The binder, a nanobody, covers a surface of the target made of the edge of a β-sheet, one face of a neighbouring helix and the loops beside them. The exposed strand offers a mix of aliphatic, acidic and amide side chains, the helix adds methionine, alanine and glutamines, and the loops contribute both acidic and polar residues. The target is a flavodoxin-like domain-containing protein from Spirochaetota. Every structure and every effect described here was computed from models of the interface; none was measured at the bench. Residues of both proteins are numbered sequentially along the chains shown, not by an antibody scheme.

Target sequence: MRVALIAFIDKPDRRVQNIMQKMANAAASKGNQVDAINGNEDLVNTRLTVYDYIAVCTRPQGLFGGKLPRRISDFLATSGTISGKKGCALVLKSGFSSAKTCKNLMKALEAEGLMLDYFDIVGDEDHAALVGKKIG

Starting nanobody sequence: EVQLVESGGGLVQPGGSLRLSCVGSGRTFSINSTGWYRQAPGQEPEFLARIFQSGNTNYADSVKGRFTISRDLAKSTVYLQMDYLKPEDTAVYYCNAFILATLSYAWGQGTQVTVSS

Predicted starting complex, target first:
Amino acid sequence: MRVALIAFIDKPDRRVQNIMQKMANAAASKGNQVDAINGNEDLVNTRLTVYDYIAVCTRPQGLFGGKLPRRISDFLATSGTISGKKGCALVLKSGFSSAKTCKNLMKALEAEGLMLDYFDIVGDEDHAALVGKKIG
Amino acid sequence: EVQLVESGGGLVQPGGSLRLSCVGSGRTFSINSTGWYRQAPGQEPEFLARIFQSGNTNYADSVKGRFTISRDLAKSTVYLQMDYLKPEDTAVYYCNAFILATLSYAWGQGTQVTVSS
């Protein structure tokens, strides 16, 4: 499948970088074409319509509250329709708000019409490899 | 490390064409996408086009239909074909590469394009 792996992550540390690379590699090893997209880059007219599967990955903002980066909704509003496509919600484990953040991410993606078939909170590279096999 | 070098800029008449090249060296296998930007004096940088690993392309409205991004993977080179050039296309043109392993960009040094009669 053609997979968009979209990252909304500020100031990634080495752990986050390794998790992202491991997920992308695992998804590709299953025969997917994986495009890694920096969701925080101010790209106009990103063409999400060409992908079969949309994976969105973010990190909780702060230790509590589960707020999403506003950039997520802004990016999806300008990237063409994802309504009816399959996809997943992924949160990089951080603090105590990862579960709330994941719930809010799922709601935001479903509001755009994405048909979620998977979600997870990802804490390390071994887990990332398993998650990557679920993408696509 | 990834290094990028732009070339192909120059002086061209309105209505003319140029092809810019962005040649990558170093760990080019780690590049997830390559994009083109431009910056005129006193202006903010402007996104123009990006090509992803899959071959999917993305264009700013201001250049759609006139500019075409393409690549030659064997040469680790990404091109920007610019047609029907106008004086407002005058700028320094930069390429960059998105690298997922660092979630960061490598930038070229830029090439000047001047559209003037």

In the starting model, CDR2 of the binder lay along the strand of the target running from Gln33 to Asn38. Binder Phe52 rested against target Asp35 and Ile37, while binder Gln53 and Ser54 hydrogen-bonded to Asp35. Binder Asn56 and Asn58 reached the loop residues Tyr51 and Val44. CDR3 covered the helix and the far end of the strand: binder Phe98 touched target Ala36 and Asn38, Leu100 touched Met20 and Ala36, Leu103 met Pro12, and Tyr105 hydrogen-bonded to Asn38 and lay against Glu41.

The first variant carried lysine in place of Phe52, leucine in place of Gln53 and threonine in place of Ala101. Phe52 had contacted target Asp35 and Ile37, and the backbones of Gln53 and Ala101 had hydrogen-bonded to target Asp35 and Gln21. The variant was predicted to bind far worse, so the starting design was kept. The model gave no reliable placement, and new contacts could not be read. One plausible factor is the loss of the aromatic surface at position 52, although the three effects cannot be separated.

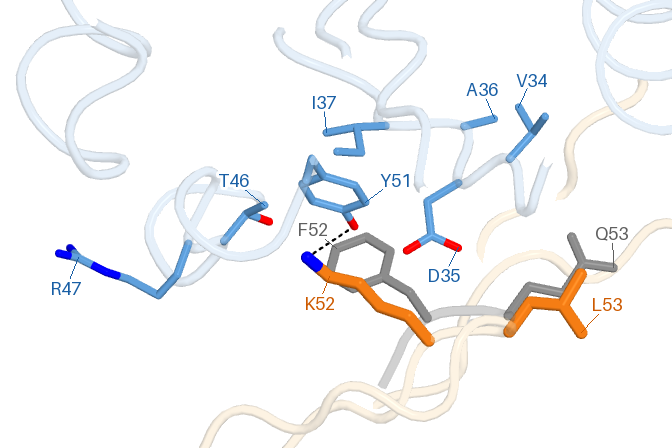
Lysine in place of Phe52 and leucine in place of Gln53, old side chains gray and new ones orange, near target residues Asp35, Ile37 and Tyr51 in blue. Only one of the repeated predictions is pictured each time, with dashes for its possible hydrogen bonds; the text goes by what most predictions agree on, which may be fewer bonds.

The next variant placed aspartate at Phe29 in CDR1 and tyrosine at Ser54 in CDR2. Phe29 had no steady contact with the target, whereas Ser54 hydrogen-bonded to target Asp35 through both backbone and side chain. Computed binding went up, and both substitutions were carried forward. Asp29 still made no steady contact. Tyr54 spread over target Gln33, Val34 and Asp35, and its backbone hydrogen-bonded to Arg2 and Asp35. The larger aromatic side chain probably explains the wider contact, but the gain itself cannot be assigned to either substitution.

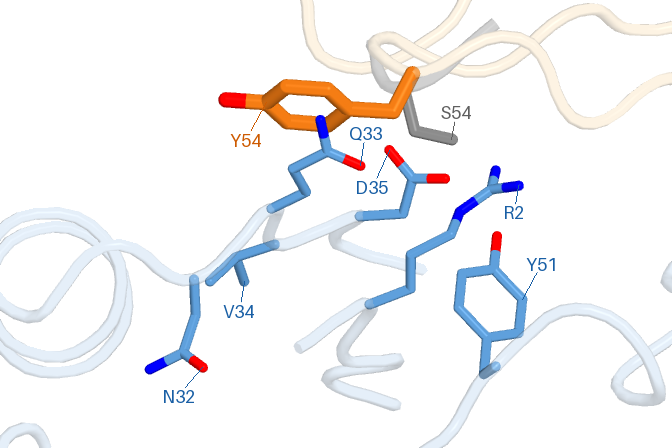
Tyrosine in place of Ser54, with target residues Arg2, Gln33, Val34 and Asp35.

Serine in place of Tyr54, asparagine in place of Leu103 and phenylalanine in place of Tyr105 were then combined. Tyr54 made the contacts just described, Leu103 lay against target Pro12 and Gln17, and Tyr105 hydrogen-bonded to Asn38 and Asp42 while resting on Glu41. This variant was expected to be a far weaker binder and was set aside. Asn103 gained hydrogen bonds to the target backbone at Ala7 and Ile9, but Phe105 kept only nonpolar contact with Asn38, Glu41 and Asp42. Phenylalanine lacks the hydroxyl of tyrosine, which may have contributed; binder Arg50 also lost its contact with Asp42.

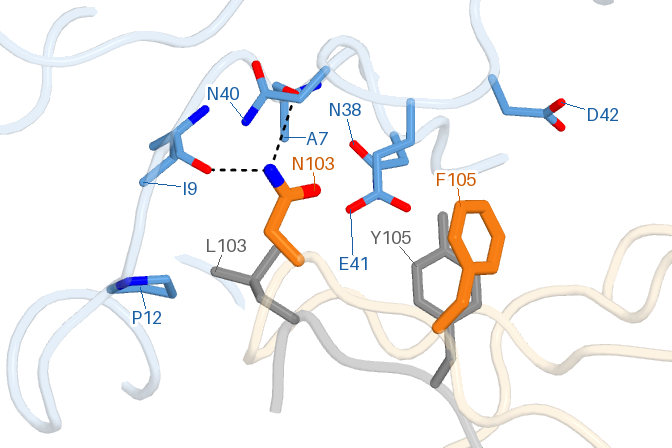
Asparagine in place of Leu103 and phenylalanine in place of Tyr105, with target residues Ala7, Ile9, Asn38, Glu41 and Asp42.

Another variant had tyrosine in place of Phe52, alanine in place of Tyr54 and leucine in place of Asn58. In the best design so far, Phe52 touched target Asp35 and Ile37, Tyr54 covered Gln33 to Asp35, and Asn58 sat against Asn45 and Thr46 while its side chain hydrogen-bonded to the backbone of Arg47. The combination was computed to be strongly unfavorable and was not retained. No dependable pose emerged. Leucine cannot replace the hydrogen bond of Asn58, a likely cost, though the other two changes may matter as much.

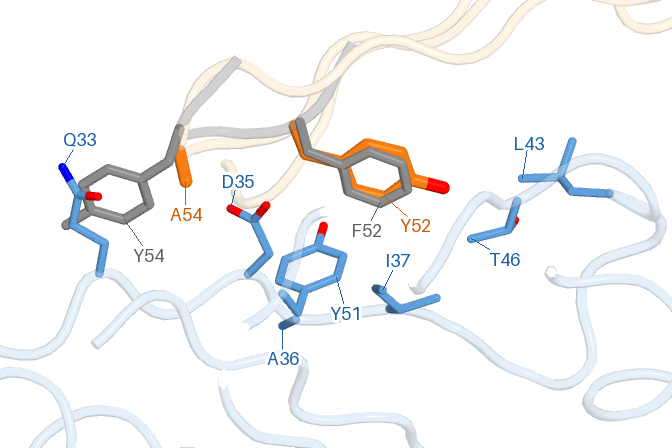
Tyrosine in place of Phe52 and alanine in place of Tyr54, with target residues Gln33, Asp35, Ile37 and Thr46.

A single substitution in CDR1 followed, serine in place of Asn32, a residue that rested against target Ala36. Predicted binding was essentially unchanged, and the best design so far kept its asparagine. Ser32 made only marginal contact with Ala36. The smaller side chain reached less of the target at no clear cost, which suggests that the original contact contributed little.

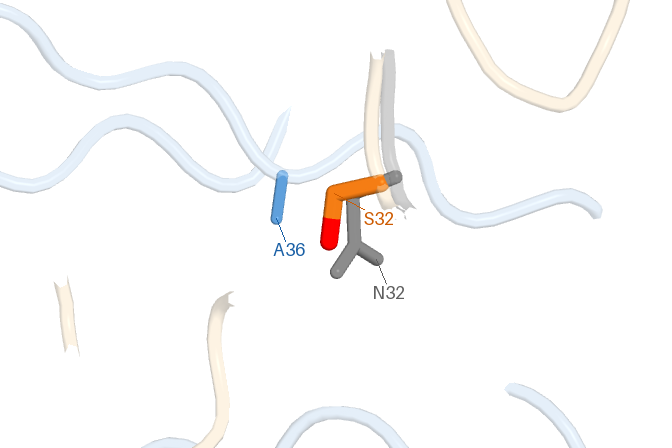
Serine in place of Asn32, with target residue Ala36.

Position 32 was changed again, now to isoleucine, together with threonine in place of Asn56 and tyrosine in place of Phe98. Asn56 hydrogen-bonded through its side chain to Tyr51 and to the backbone of Arg47, and also lay against Val50 and Tyr51; Phe98 contacted Ala36 and Asn38. The variant was predicted to bind far worse and was dropped. The interface was not modelled with confidence, so the contacts do not show which of the three changes was responsible.

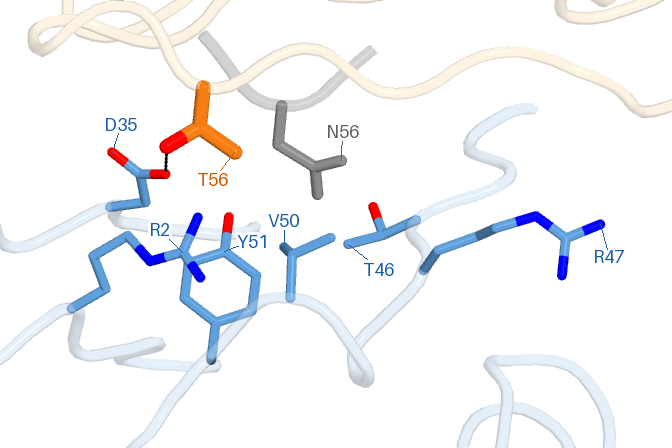
Threonine in place of Asn56, with target residues Asp35, Arg47, Val50 and Tyr51.

Methionine in place of Phe98 was tested alone. The phenylalanine, in CDR3, rested on target Ala36 and Asn38. Computed binding went down sharply, and Phe98 stayed. The model no longer settled on a reliable arrangement. Methionine is also hydrophobic but has no aromatic ring, so the ring itself may be what this position needs.

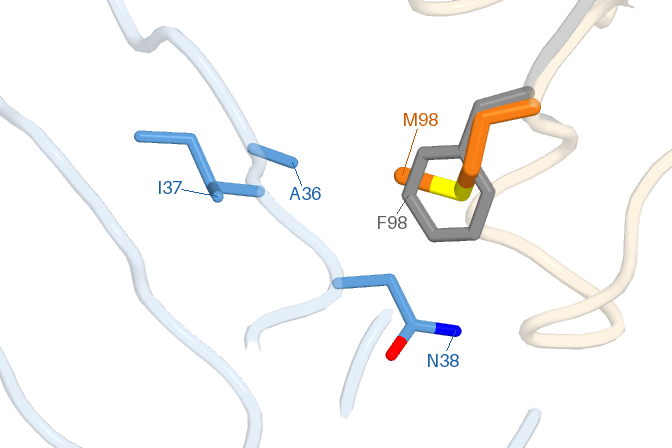
Methionine in place of Phe98, with target residues Ala36, Ile37 and Asn38.

Two residues further along CDR3, phenylalanine took the place of Leu100, which touched target Met20 and Ala36. This variant was expected to be a stronger binder and became the best design so far. Phe100 met Leu5, Ala7, Met20, Ala24 and Ala36, a nonpolar patch shared by strands and helix. The larger hydrophobic side chain probably filled more of that patch. The gain came even though the backbones of binder Ala101 and Thr102 lost their hydrogen bonds to Gln21 and Gln17.

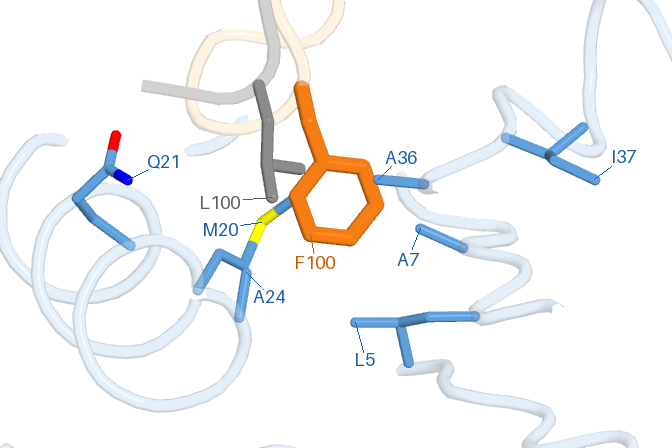
Phenylalanine in place of Leu100, with target residues Leu5, Ala7, Met20, Ala24 and Ala36.

The following variant joined leucine in place of Tyr54, isoleucine in place of Asn58 and serine in place of Tyr105. Tyr54 still covered target Gln33 to Asp35, Asn58 still held the backbone of Arg47, and Tyr105 still hydrogen-bonded to Asn38 and Asp42. The combination was computed to be far less favorable, leaving the best design so far in place. No trustworthy contacts could be read. Serine is much smaller than tyrosine and would probably give up contact with Glu41, but the loss cannot be assigned to one position.

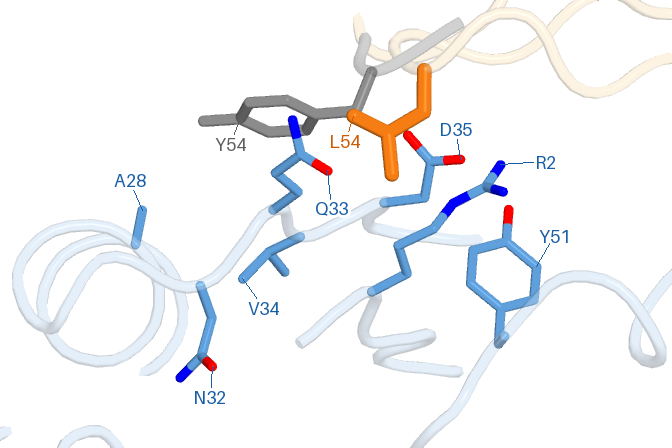
Leucine in place of Tyr54, with target residues Arg2, Gln33, Val34 and Asp35.

Valine in place of Thr102 was a single change in CDR3, where the threonine lay against target Gln17. The variant was predicted to bind worse and was not carried forward. Val102 kept the contact with Gln17, so the local picture does not explain the result. Elsewhere, binder Arg50 lost its salt bridge with target Asp42, and losing that pairing of opposite charges may account for part of the drop.

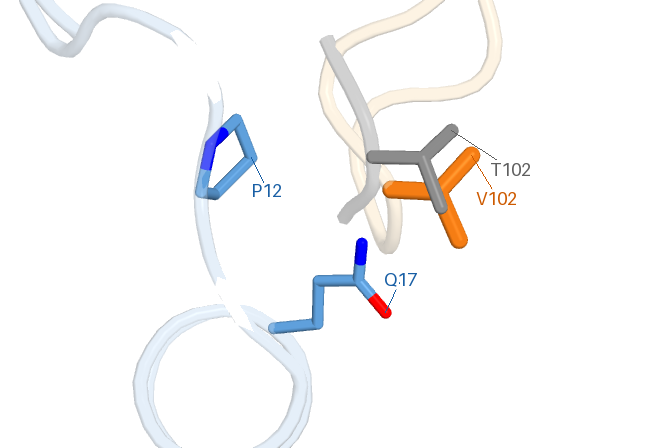
Valine in place of Thr102, with target residues Pro12 and Gln17.

Histidine in place of Arg50, isoleucine in place of Phe100 and leucine in place of Tyr105 came next. Arg50 formed the salt bridge with target Asp42, Phe100 filled the nonpolar patch around Met20, and Tyr105 hydrogen-bonded to Asn38 and Asp42. A much weaker binder was expected, and all three original residues were kept. The pose was again unreliable. Leucine cannot form the hydrogen bonds of Tyr105, which may be one cause among several.

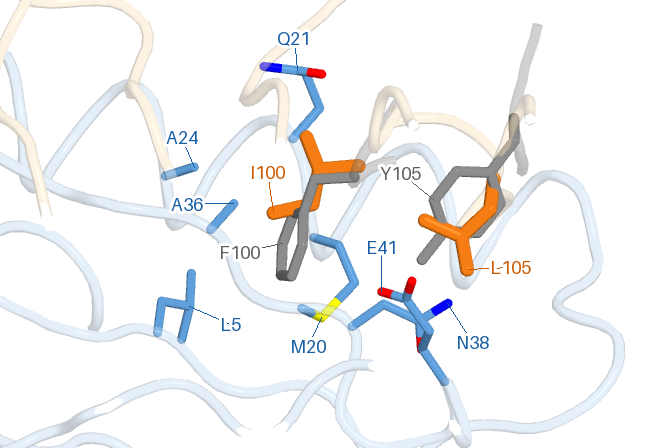
Isoleucine in place of Phe100 and leucine in place of Tyr105, with target residues Leu5, Met20, Ala24, Asn38 and Glu41.

Tryptophan in place of Ala101 greatly enlarged a CDR3 side chain that had touched only target Gln21. Computed binding held level, and the alanine was retained. Trp101 reached Met20 as well as Gln21. The extra contact brought no predicted benefit, and the contacts do not say why.

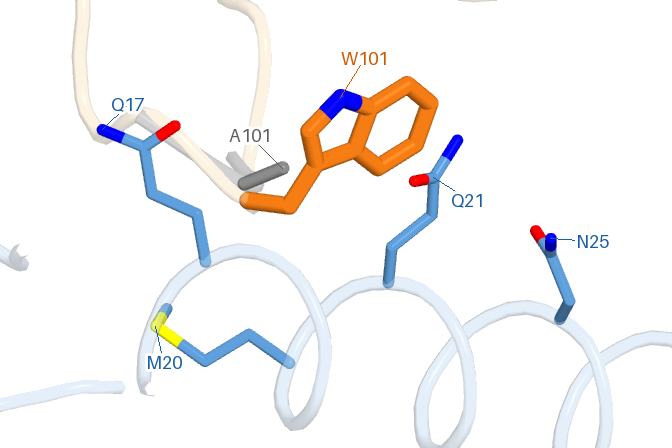
Tryptophan in place of Ala101, with target residues Gln17, Met20 and Gln21.

A further variant combined asparagine in place of Phe52, histidine in place of Asn56 and tryptophan in place of Tyr105. Phe52 by now touched target Asp35, Ile37 and Thr46, Asn56 bonded to Tyr51 and the backbone of Arg47, and Tyr105 bonded to Asn38 and Asp42. It was predicted to bind far worse and was discarded. No firm contacts were modelled. Asparagine is polar and smaller than phenylalanine, so poorer cover of Ile37 is one possible reason.

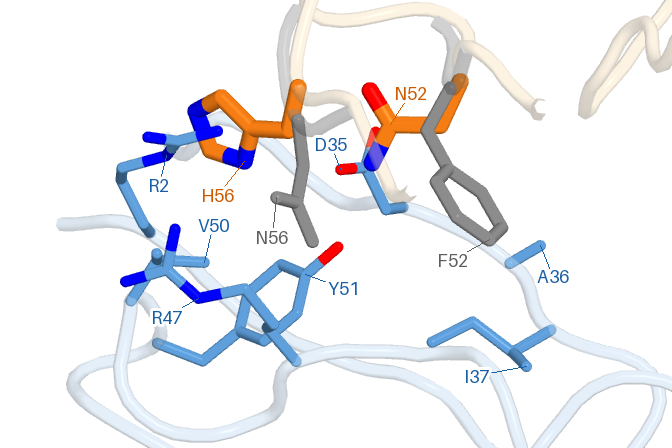
Asparagine in place of Phe52 and histidine in place of Asn56, laid onto the earlier design's pose, with target residues Asp35, Ile37, Arg47 and Tyr51.

Lysine in place of Arg50, glutamate in place of Asn58 and glycine in place of Phe100 were also tried together. Arg50 paired with target Asp42, Asn58 touched Asn45 and Thr46 and bonded to the backbone of Arg47, and Phe100 occupied the nonpolar patch. The result was computed to be strongly unfavorable, and the best design so far stood. The contacts could not be modelled reliably. Glycine has no side chain with which to fill the patch, a probable though not isolated cause.

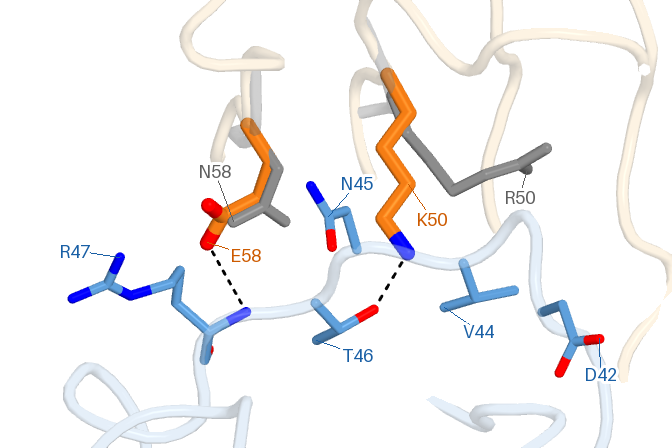
Glutamate in place of Asn58 and lysine in place of Arg50, with target residues Asp42, Asn45, Thr46 and Arg47.

Finally in this series, serine replaced Tyr54, serine replaced Thr102 and valine replaced Leu103. Tyr54 covered target Gln33 to Asp35, Thr102 lay against Gln17, and Leu103 touched Ile9, Pro12 and Met20. Computed binding went up, and all three substitutions were adopted. Ser54 hydrogen-bonded to Asp35 through backbone and side chain and still touched Gln33; Ser102 made only slight contact with Pro12 and Gln17, and Val103 kept Pro12 and Met20. Contacts were lost overall, including some made by Asn56, so they do not explain the gain.

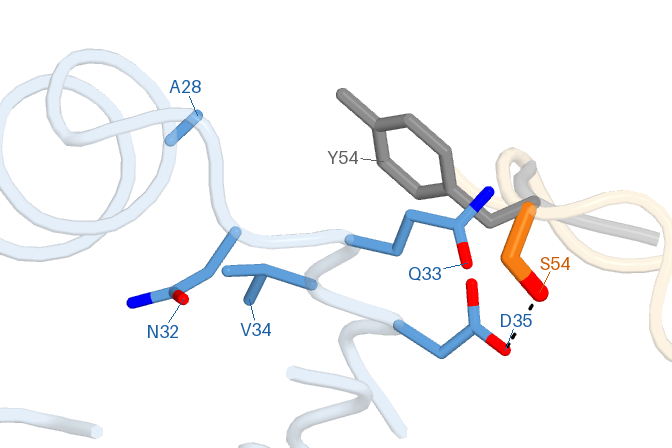
Serine in place of Tyr54, with target residues Gln33, Val34 and Asp35.

That variant was the best design overall and was predicted to bind far better than the starting nanobody. It differed from the start by Asp29, Phe100, Ser102 and Val103, with position 54 back to its original serine.

Final nanobody sequence: EVQLVESGGGLVQPGGSLRLSCVGSGRTDSINSTGWYRQAPGQEPEFLARIFQSGNTNYADSVKGRFTISRDLAKSTVYLQMDYLKPEDTAVYYCNAFIFASVSYAWGQGTQVTVSS

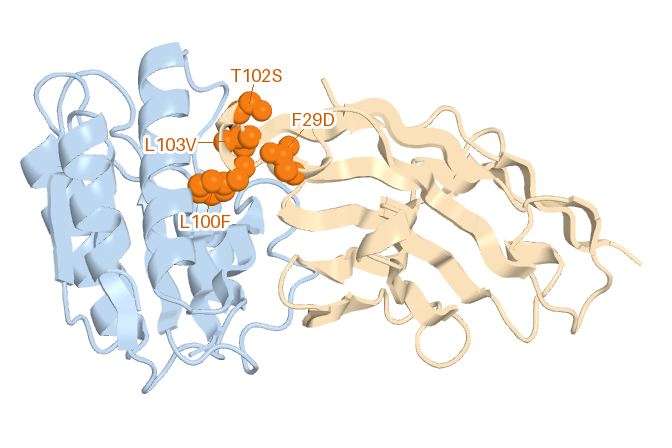
The whole final complex, target in pale blue and binder in pale orange, with the side chains that differ from the start as orange spheres.

Taken together, the predictions favor a binder that sets aromatic side chains against the nonpolar parts of this surface. The clearest lessons come from CDR3. Phenylalanine at position 100 suited the patch formed by target Leu5, Ala7, Met20, Ala24 and Ala36 better than leucine did, and phenylalanine at position 98 could not be exchanged for methionine. Around these, the predictions favor keeping Phe52 over Asp35 and Ile37, Arg50 opposite the acidic Asp42, Asn56 and Asn58 at the polar loop from Asn45 to Tyr51, and Tyr105 beside Asn38, Glu41 and Asp42. Every replacement tried at these five positions accompanied a large predicted loss, but always alongside other changes, so their individual weight remains uncertain. Position 54 accepted tyrosine or serine in favorable combinations, and position 103 accepted a small hydrophobic residue. Positions 32 and 101 tolerated serine and tryptophan respectively without gain, so they offer little leverage, while valine at position 102 is best avoided. Above all, the predictions advise against trading the aromatic residues of CDR3 for smaller or non-aromatic ones, and against changing several contact residues at once.